The surface this binder covers lies on a bacterial GIY-YIG domain-containing protein, where loops, strands and part of a helix present a mixture of charged side chains, hydrophobic groups and exposed backbone. The binder is an antibody Fv.

Target sequence: MEYYVYIIYNEVHDKYYIGQTYSLEKRITEHNLGLSKYTSKYIGGWKMIYSEKFQTREDAMKRERFLKKQKSKNFYRKLANQFMGN

Starting binder: VH: QVQLQESGPGLVKPSETLSLTCSISGVSMSGTLWSWIRQSPGKGLEWIGYILSSGSTSYNPSLKSRLTISVDTSKNQFSLKITSVTAADTAVYYCASKSYDGYGLFNYWGQGTPVTVSS VL: EIVLTQSPATLSVSPGGRASLSCRASQSIYSYLSWYQQKPGQAPRLVIYGASNRATDISPRFSGSRSGTDFNLTISRMQSGDFAVYFCQQSYGFHYTFGQGTKLEIK

This is the structural model for those sequences.
Amino acid sequence: MEYYVYIIYNEVHDKYYIGQTYSLEKRITEHNLGLSKYTSKYIGGWKMIYSEKFQTREDAMKRERFLKKQKSKNFYRKLANQFMGN
Amino acid sequence: QVQLQESGPGLVKPSETLSLTCSISGVSMSGTLWSWIRQSPGKGLEWIGYILSSGSTSYNPSLKSRLTISVDTSKNQFSLKITSVTAADTAVYYCASKSYDGYGLFNYWGQGTPVTVSS
Amino acid sequence: EIVLTQSPATLSVSPGGRASLSCRASQSIYSYLSWYQQKPGQAPRLVIYGASNRATDISPRFSGSRSGTDFNLTISRMQSGDFAVYFCQQSYGFHYTFGQGTKLEIK
């Protein structure tokens, strides 16, 4: 089973959110429909700017905690830029 | 009704600064990306950058060193400056908006203003 | 930089016919692709966003689709107002890019 750690970004509100999922496309749809607690304040306009695949839930959880701990827009933007090849 | 209107000089000399203003009516500037786009026969449509009402920007990397986008929320305006212009900067310049209301994207454009870089 | 390659460069279609326009992204952009219509002397007008969502007041004759990094715009029952240049545009990256355009002309 595959696990994804991801970062989504809302451009109009300049907000980042980090999460974990089995399905990136399903999860981003849920965020954009306001079906998630944190992101429901900013309905619509969420885009997937970073993702990372893991073979175990444990490794994905470790990575998710690390990313959340950074609490830095600059860190997330740099990571996303490298991921997108900028 | 939302309206965007570009204004500024239509002729700019090489090496000088291109300066345009977009005037906005019918909408609050918050929660919207305020964008500049240009169009030329040689390059087609080219995204220049955007600004949020907070002053936060994103710039096209190829233009970033010459580019400034600014916002004045008290006047409902945002502006574009490109320094050290050349003939390659000759284009029709558009201002445009991008915002969401949940499920829908709202996208409004000005009429466009031609700018020629020539002696 | 995310490159969008449109094909064909020009497409000739009879009135009442069906047009299919292609846009290919150089990398995954998920569904963050828009289609714009531009008539001579006018600003571009949003037709499709999010790969497949019609913009406000756009006829259901317009539909968009995605398969991986390949995106298509389909226009059925072509009307005179549909002959224009069409551009795709990605908003996945922090720096937006446009395709070079497809001119849709009367056959």

Binder residues are marked heavy or light, and numbering runs sequentially along each chain instead of following an antibody scheme. Every structure and binding effect here is computed, and none has been measured. Each design is made from and compared with the template, meaning the best design so far.

Light Ser91 hydrogen-bonds through its backbone to target Lys47. Is light p.Ser91Tyr a gain-of-affinity substitution?

No, predicted affinity falls sharply. The design has no reliable bound arrangement, so its contacts cannot be read. A broad, rigid ring may fit poorly at this point in CDR-L3. The starting binder remains the template.

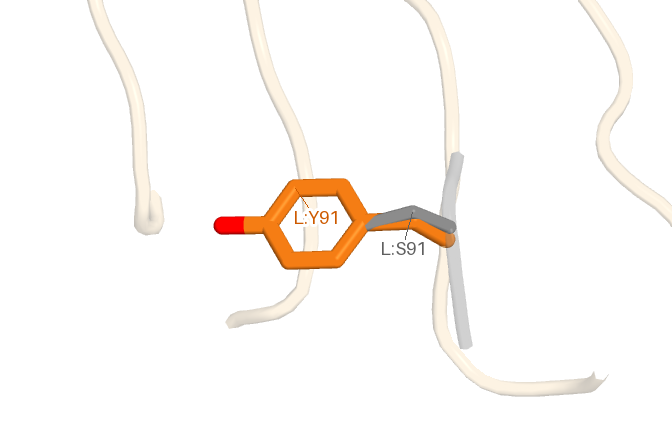
Light p.Ser91Tyr is laid onto the template's pose, old side chain gray and new one orange, with no target residue (blue in the close-ups) near enough to draw. Dashes in these pictures mark polar contacts in a single prediction; a bond that most other predictions lack is treated as absent in the text.

Light Gln27, in CDR-L1, only grazes target Met84. What does light p.Gln27Arg do to the interaction with the target?

It is predicted to tighten the interaction. The arginine hydrogen-bonds to the backbone of target Met84, probably because its longer side chain brings a donor within reach of a carbonyl. This design becomes the template.

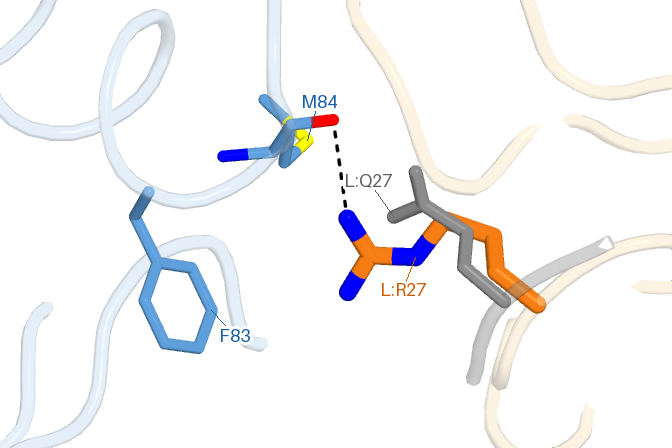
Light p.Gln27Arg is shown with target Phe83 and Met84.

Heavy Ser56, in CDR-H2, brushes target Asp14, while light Tyr96, in CDR-L3, hydrogen-bonds to target Glu11. Can you tell whether heavy p.Ser56Asp with light p.Tyr96Phe damages the interface?

Yes, predicted binding suffers badly, and no dependable pose emerges. One change puts a negative charge near target Asp14, and the other removes the hydroxyl that bonds to Glu11. Either could be responsible, and neither is kept.

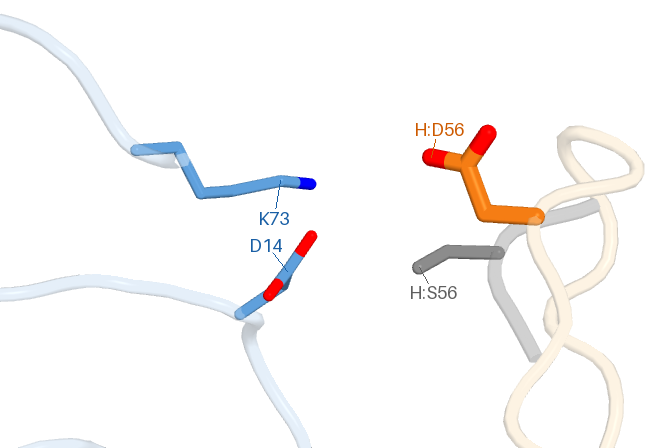
Heavy p.Ser56Asp is laid onto the template's pose beside target Asp14 and Lys73.

Heavy Leu52, in CDR-H2, rests against target Val12 and Asp14. Light Tyr32, in CDR-L1, lies against target Trp46 and Lys47 and hydrogen-bonds to the backbone of Trp46 and Met48. Do heavy p.Leu52Gly and light p.Tyr32Gly bring a gain in affinity?

No, predicted affinity is about unchanged. Heavy Gly52 hardly reaches target Val12, and light Gly32 has no lasting contact. However, heavy Ser53 gains a backbone-to-backbone hydrogen bond with target Val12, and heavy Ser56 settles against target Asp14, which may offset the losses. The template stays.

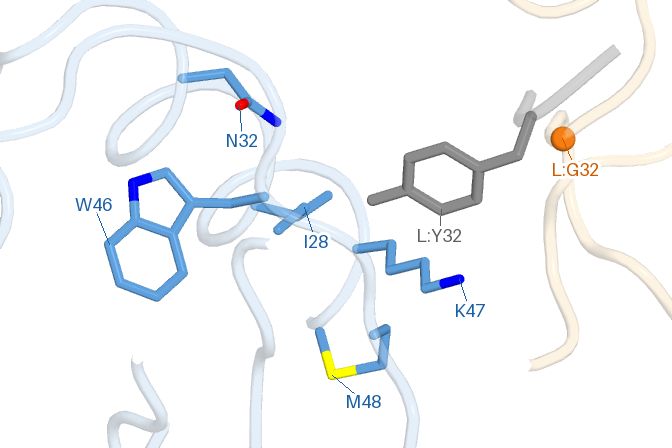
Light p.Tyr32Gly is shown with target Ile28, Asn32, Trp46, Lys47 and Met48.

Light Phe94, in CDR-L3, sits among target Tyr9, Ile49, Arg77, Ala80, Asn81 and Met84, and heavy Leu52 touches target Val12 and Asp14. Can you say what heavy p.Leu52Arg and light p.Phe94Trp do to the interaction?

They tighten the modelled interaction, and both enter the template. Heavy Arg52 forms a salt bridge with target Asp14 and hydrogen-bonds to Tyr9 and the Glu11 backbone. Light Trp94 keeps most of the old packing and adds a hydrogen bond to target Asn81. These bonds apparently outweigh two lost salt bridges, heavy Lys98 to target Glu11 and light Arg66 to target Glu25, though the credit cannot be divided between the changes.

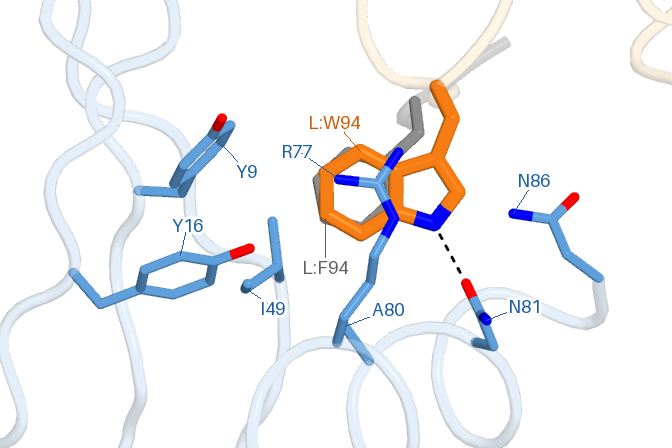
Light p.Phe94Trp is shown among target Tyr9, Tyr16, Ile49, Arg77, Ala80, Asn81 and Asn86.

Heavy Tyr103, in CDR-H3, makes no consistent contact with the target in this template. Does heavy p.Tyr103Gly damage the interface?

No, it is expected to benefit binding, and it is carried forward. The glycine only skims target Asn32, Ile43 and Gly44, too little to explain the gain. Removing an idle ring may let the loop sit more comfortably.

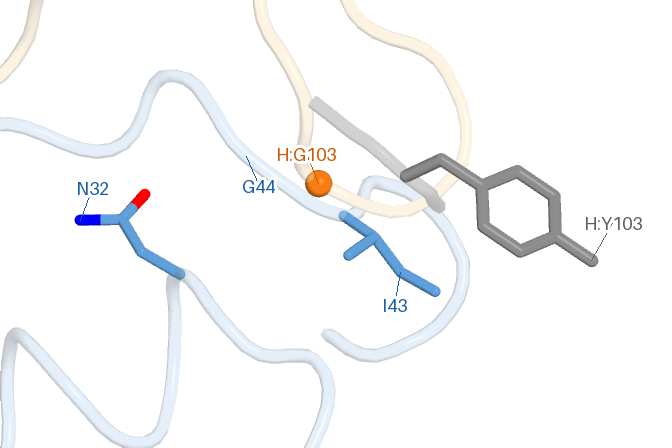
Heavy p.Tyr103Gly is shown with target Asn32, Ile43 and Gly44, the old binder laid onto the new pose.

Heavy Tyr50, in CDR-H2, touches and hydrogen-bonds to target Glu11. Heavy Tyr100, in CDR-H3, covers target Val12, Gly44 and Gly45. Is heavy p.Tyr50Ser with heavy p.Tyr100Phe a gain-of-affinity pair?

No, it greatly reduces predicted affinity and is dropped. Neither new residue holds a contact, and heavy Leu33 loses target Glu11 and Val12, although heavy Lys98 now meets that valine. The grip on this target loop seems to weaken, but this design cannot separate the two changes.

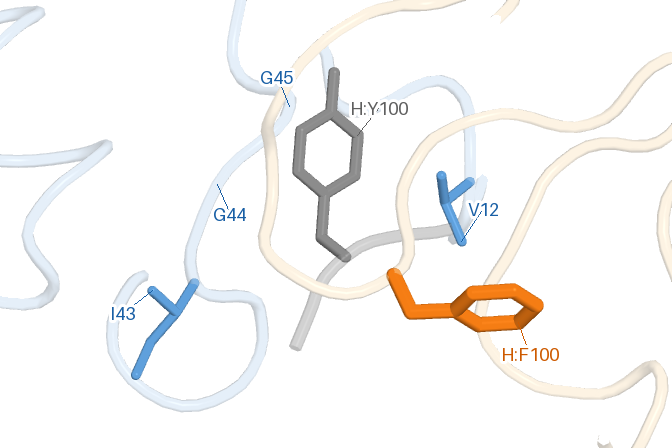
Heavy p.Tyr100Phe is shown with target Val12, Ile43, Gly44 and Gly45.

Light Ser91 still has its backbone hydrogen bond to target Lys47. What does light p.Ser91Arg do to the interaction?

Nothing notable; the computed interaction holds, and the template stays. The arginine keeps the backbone bond and gains a salt bridge to target Glu11, but lies against the like-charged Lys47. Heavy Tyr50 loses target Glu11, and light Tyr32 loses its bond to the target Trp46 backbone. A flexible chain seems to fit where tyrosine does not, with gains and losses cancelling.

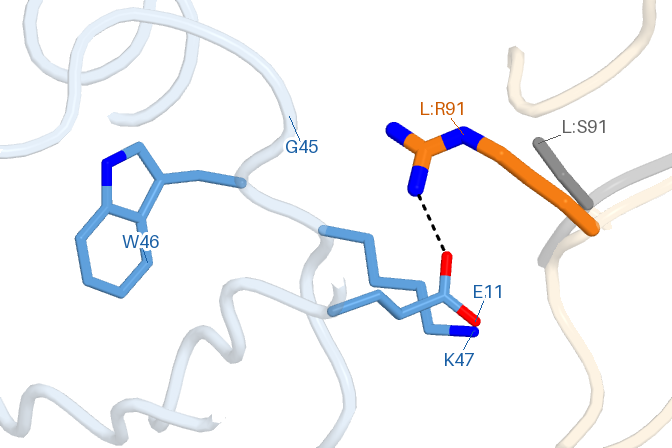
Light p.Ser91Arg is shown with target Glu11, Gly45, Trp46 and Lys47.

Light Tyr96 leans on target Glu11 and hydrogen-bonds to it. Would you be able to tell whether light p.Tyr96Trp damages the interface?

Yes, binding is predicted to suffer greatly, so tyrosine stays. Tryptophan still touches target Glu11 but makes no hydrogen bond. This suggests that the well-placed hydroxyl matters, although the larger ring may also fit less well.

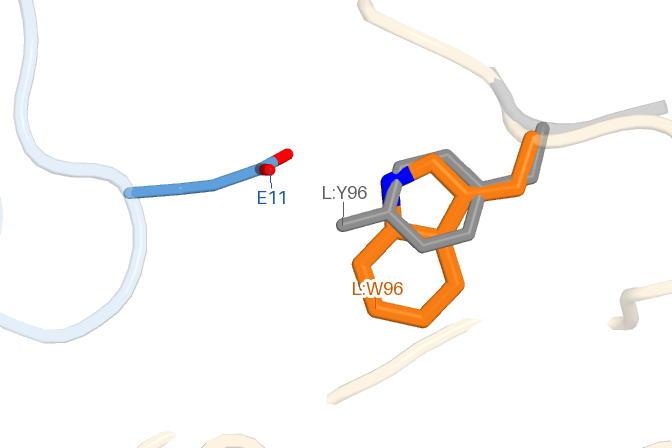
Light p.Tyr96Trp is shown beside target Glu11.

Heavy Arg52 touches target Asp14 and bonds to Tyr9 and the Glu11 backbone. Light Trp94 fills the patch around target Ala80 and bonds to Asn81. Do heavy p.Arg52Val and light p.Trp94Phe raise affinity?

No, modelled affinity drops steeply, and the template stands. The valine touches only target Val12, while the phenylalanine occupies the same patch without the bond to Asn81. Losing hydrogen bonds is the likely cost, though each position's share is unknown. A new contact between light Tyr92 and target Met48 does not compensate.

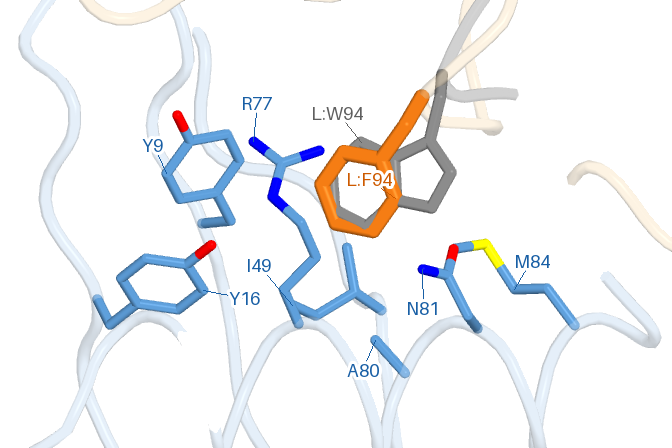
Light p.Trp94Phe is shown among target Tyr9, Tyr16, Ile49, Arg77, Ala80, Asn81 and Met84.

Heavy Leu33, in CDR-H1, rests on target Glu11 and Val12, and the backbone of light Gly93, in CDR-L3, bonds to target Lys47. What do heavy p.Leu33Phe and light p.Gly93Ala do to the interaction?

They loosen it severely in the prediction and are discarded. Both positions keep their contacts, but heavy Tyr100 loses target Val12, Gly44 and Gly45. Extra bulk at either site may shift the fit enough to lift CDR-H3 away.

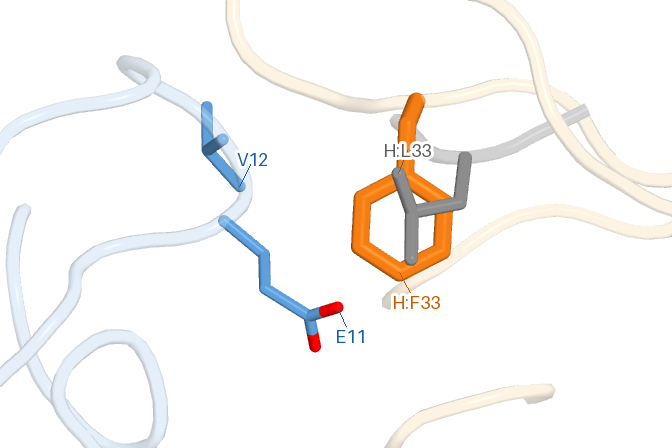
Heavy p.Leu33Phe is shown with target Glu11 and Val12.

Heavy Tyr50 offers target Glu11 both packing and a hydrogen bond. Is heavy p.Tyr50Ile a gain-of-affinity substitution?

No, expected affinity is much lower, and tyrosine is retained. Isoleucine makes no stable contact, probably because it is shorter and has no donor for the carboxylate. Heavy Lys98 gains a salt bridge to target Glu11 without rescuing the design.

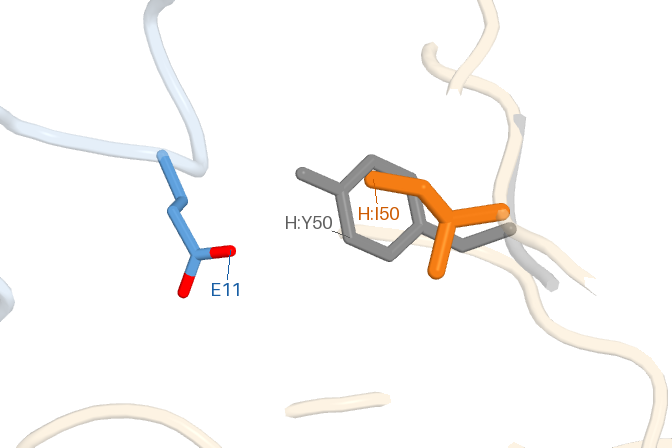
Heavy p.Tyr50Ile is shown beside target Glu11.

Given that same hydrogen bond between heavy Tyr50 and target Glu11, can you say what heavy p.Tyr50Arg does to the interaction?

Very little; the interaction is predicted to hold. Arginine forms a salt bridge with target Glu11, suggesting that a long side chain with a donor at its tip can stand in for tyrosine. With no clear gain, the template is unchanged.

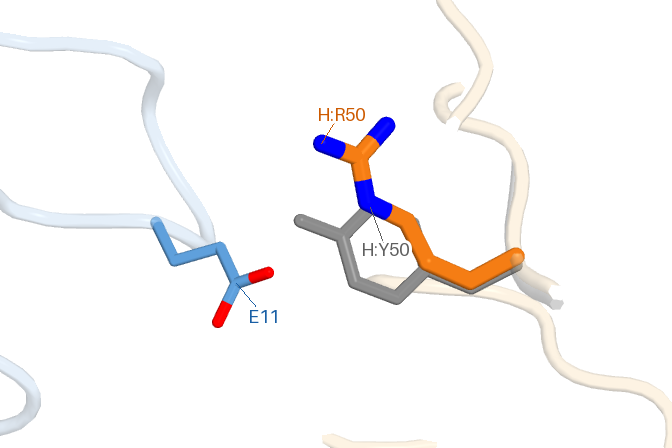
Heavy p.Tyr50Arg is shown beside target Glu11.

In CDR-L1, light Tyr30 touches target Met48, while light Tyr32 lies against target Trp46 and Lys47 and bonds to the Trp46 backbone. Do light p.Tyr30Leu and light p.Tyr32Trp damage the interface?

No, predicted binding benefits, and both join the template. The leucine keeps the contact with target Met48, and the tryptophan gives up the hydrogen bond but spreads across target Gly45, Trp46 and Lys47. Light Gly93 loses its bond to target Lys47, and light Trp94 loses target Ile49. Broader packing may outweigh these losses, but neither change is tested alone.

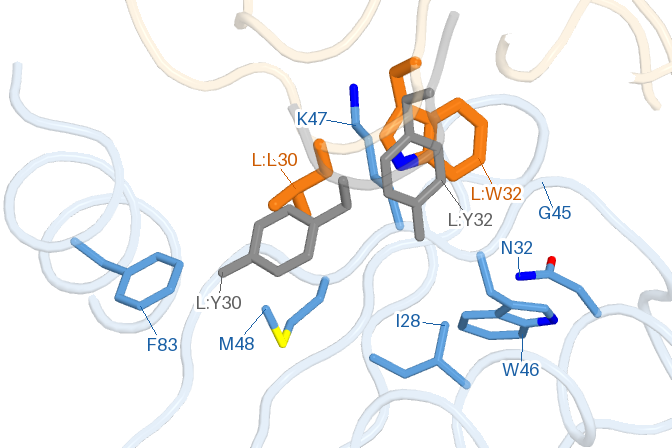
Light p.Tyr30Leu and p.Tyr32Trp are shown with target residues including Gly45, Trp46, Lys47 and Met48.

Light Arg27 now bonds to the backbone of target Gly85, and light Tyr96 touches and bonds to target Glu11. Is light p.Arg27Asp with light p.Tyr96Asn a gain-of-affinity pair?

No, computed affinity falls a long way, and the binder cannot be placed reliably. Aspartate cannot donate to a backbone carbonyl, and asparagine is probably too short to reach target Glu11, so either or both may be at fault. Neither is kept.

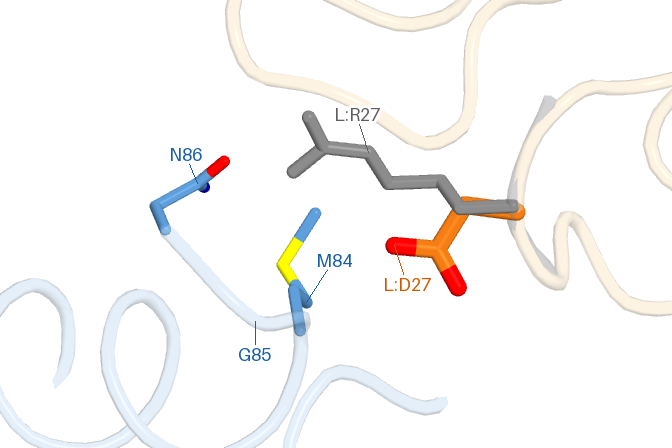
Light p.Arg27Asp is laid onto the template's pose near target Met84, Gly85 and Asn86.

Heavy Tyr50 remains against target Glu11, hydrogen bond intact. What does heavy p.Tyr50Ser do to the interaction on its own?

It greatly loosens the predicted interaction, so the template stays. Serine loses the contact, and heavy Lys98 again picks up a salt bridge to target Glu11. A hydroxyl appears useful here only on a side chain long enough to deliver it.

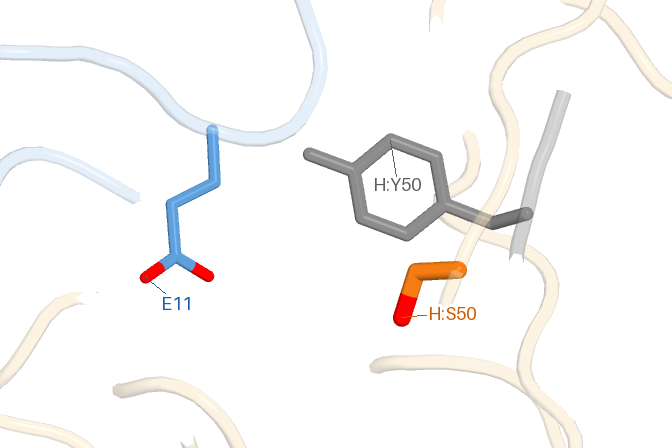
Heavy p.Tyr50Ser is shown beside target Glu11.

Light Trp94 nestles against target Tyr9, Arg77, Ala80 and Met84 and bonds to Asn81. Can you tell whether light p.Trp94Val damages the interface?

Yes, modelled binding suffers severely, and tryptophan stays. Valine makes only glancing contact with target Asn81 and Asn86, and both light Leu30 and light Tyr92 lose contacts with target Met48. The large ring probably fills this patch and steadies the neighbouring loops as well.

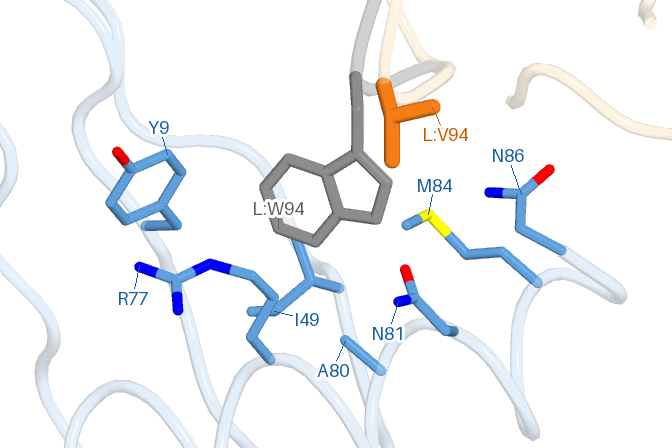
Light p.Trp94Val is shown among target Tyr9, Ile49, Arg77, Ala80, Asn81, Met84 and Asn86.

Heavy Leu33 lies against target Glu11 and Val12. Is heavy p.Leu33Lys a gain-of-affinity substitution?

No, it sharply reduces predicted affinity, leaving no trustworthy pose to inspect. Despite the nearby glutamate, burying a charge where leucine meets target Val12 may cost more than a salt bridge could repay. Leucine stays.

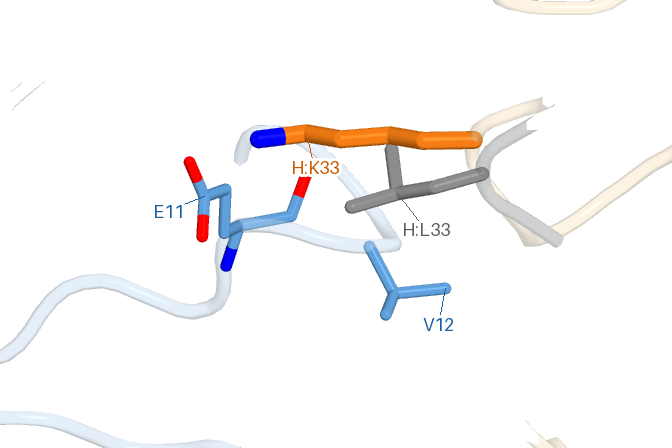
Heavy p.Leu33Lys is laid onto the template's pose beside target Glu11 and Val12.

The best design overall carries heavy p.Leu52Arg and p.Tyr103Gly with light p.Gln27Arg, p.Tyr30Leu, p.Tyr32Trp and p.Phe94Trp. It is predicted to bind far better than the starting binder, and its interface is modelled with confidence.

Final binder: VH: QVQLQESGPGLVKPSETLSLTCSISGVSMSGTLWSWIRQSPGKGLEWIGYIRSSGSTSYNPSLKSRLTISVDTSKNQFSLKITSVTAADTAVYYCASKSYDGGGLFNYWGQGTPVTVSS VL: EIVLTQSPATLSVSPGGRASLSCRASRSILSWLSWYQQKPGQAPRLVIYGASNRATDISPRFSGSRSGTDFNLTISRMQSGDFAVYFCQQSYGWHYTFGQGTKLEIK

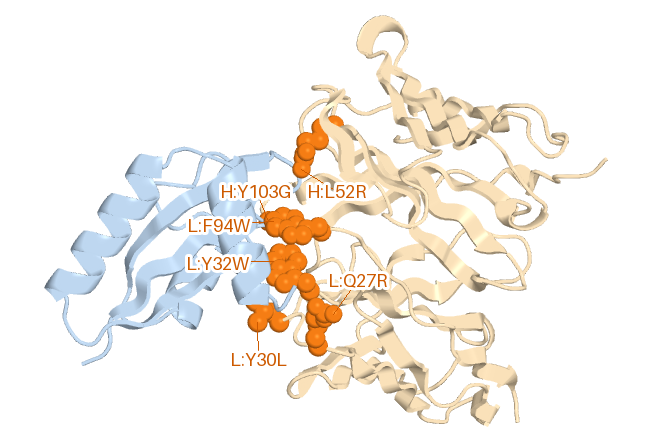
The whole final complex shows the target in pale blue and the binder in pale orange, with side chains that differ from the start as orange spheres.

The predictions favor a binder that meets target Glu11 with long hydrogen-bond donors: tyrosine at light 96, and tyrosine or arginine at heavy 50. Beside them, heavy Leu33 covers target Glu11 and Val12, and heavy Tyr100 spans target Val12, Gly44 and Gly45. Heavy Arg52, reaching target Tyr9 and Asp14, is favored together with light Trp94, whose large ring lies between target Tyr9 and the helix bearing Asn81.

They also favor light Arg27 as a donor to the target backbone around Met84 and Gly85, the pair of light Leu30 and Trp32 across target Gly45 to Met48, and glycine over tyrosine at heavy 103. The backbones of light Ser91 and Tyr92 hold target Lys47.

The predictions count against serine or isoleucine at heavy 50, losing the hydroxyl at light 96, a small side chain at light 94, a rigid ring at light 91 and lysine at heavy 33. Adding positive charge near target Glu11 is not enough on its own, since arginine at heavy 50 or light 91 only trades existing contacts for a salt bridge.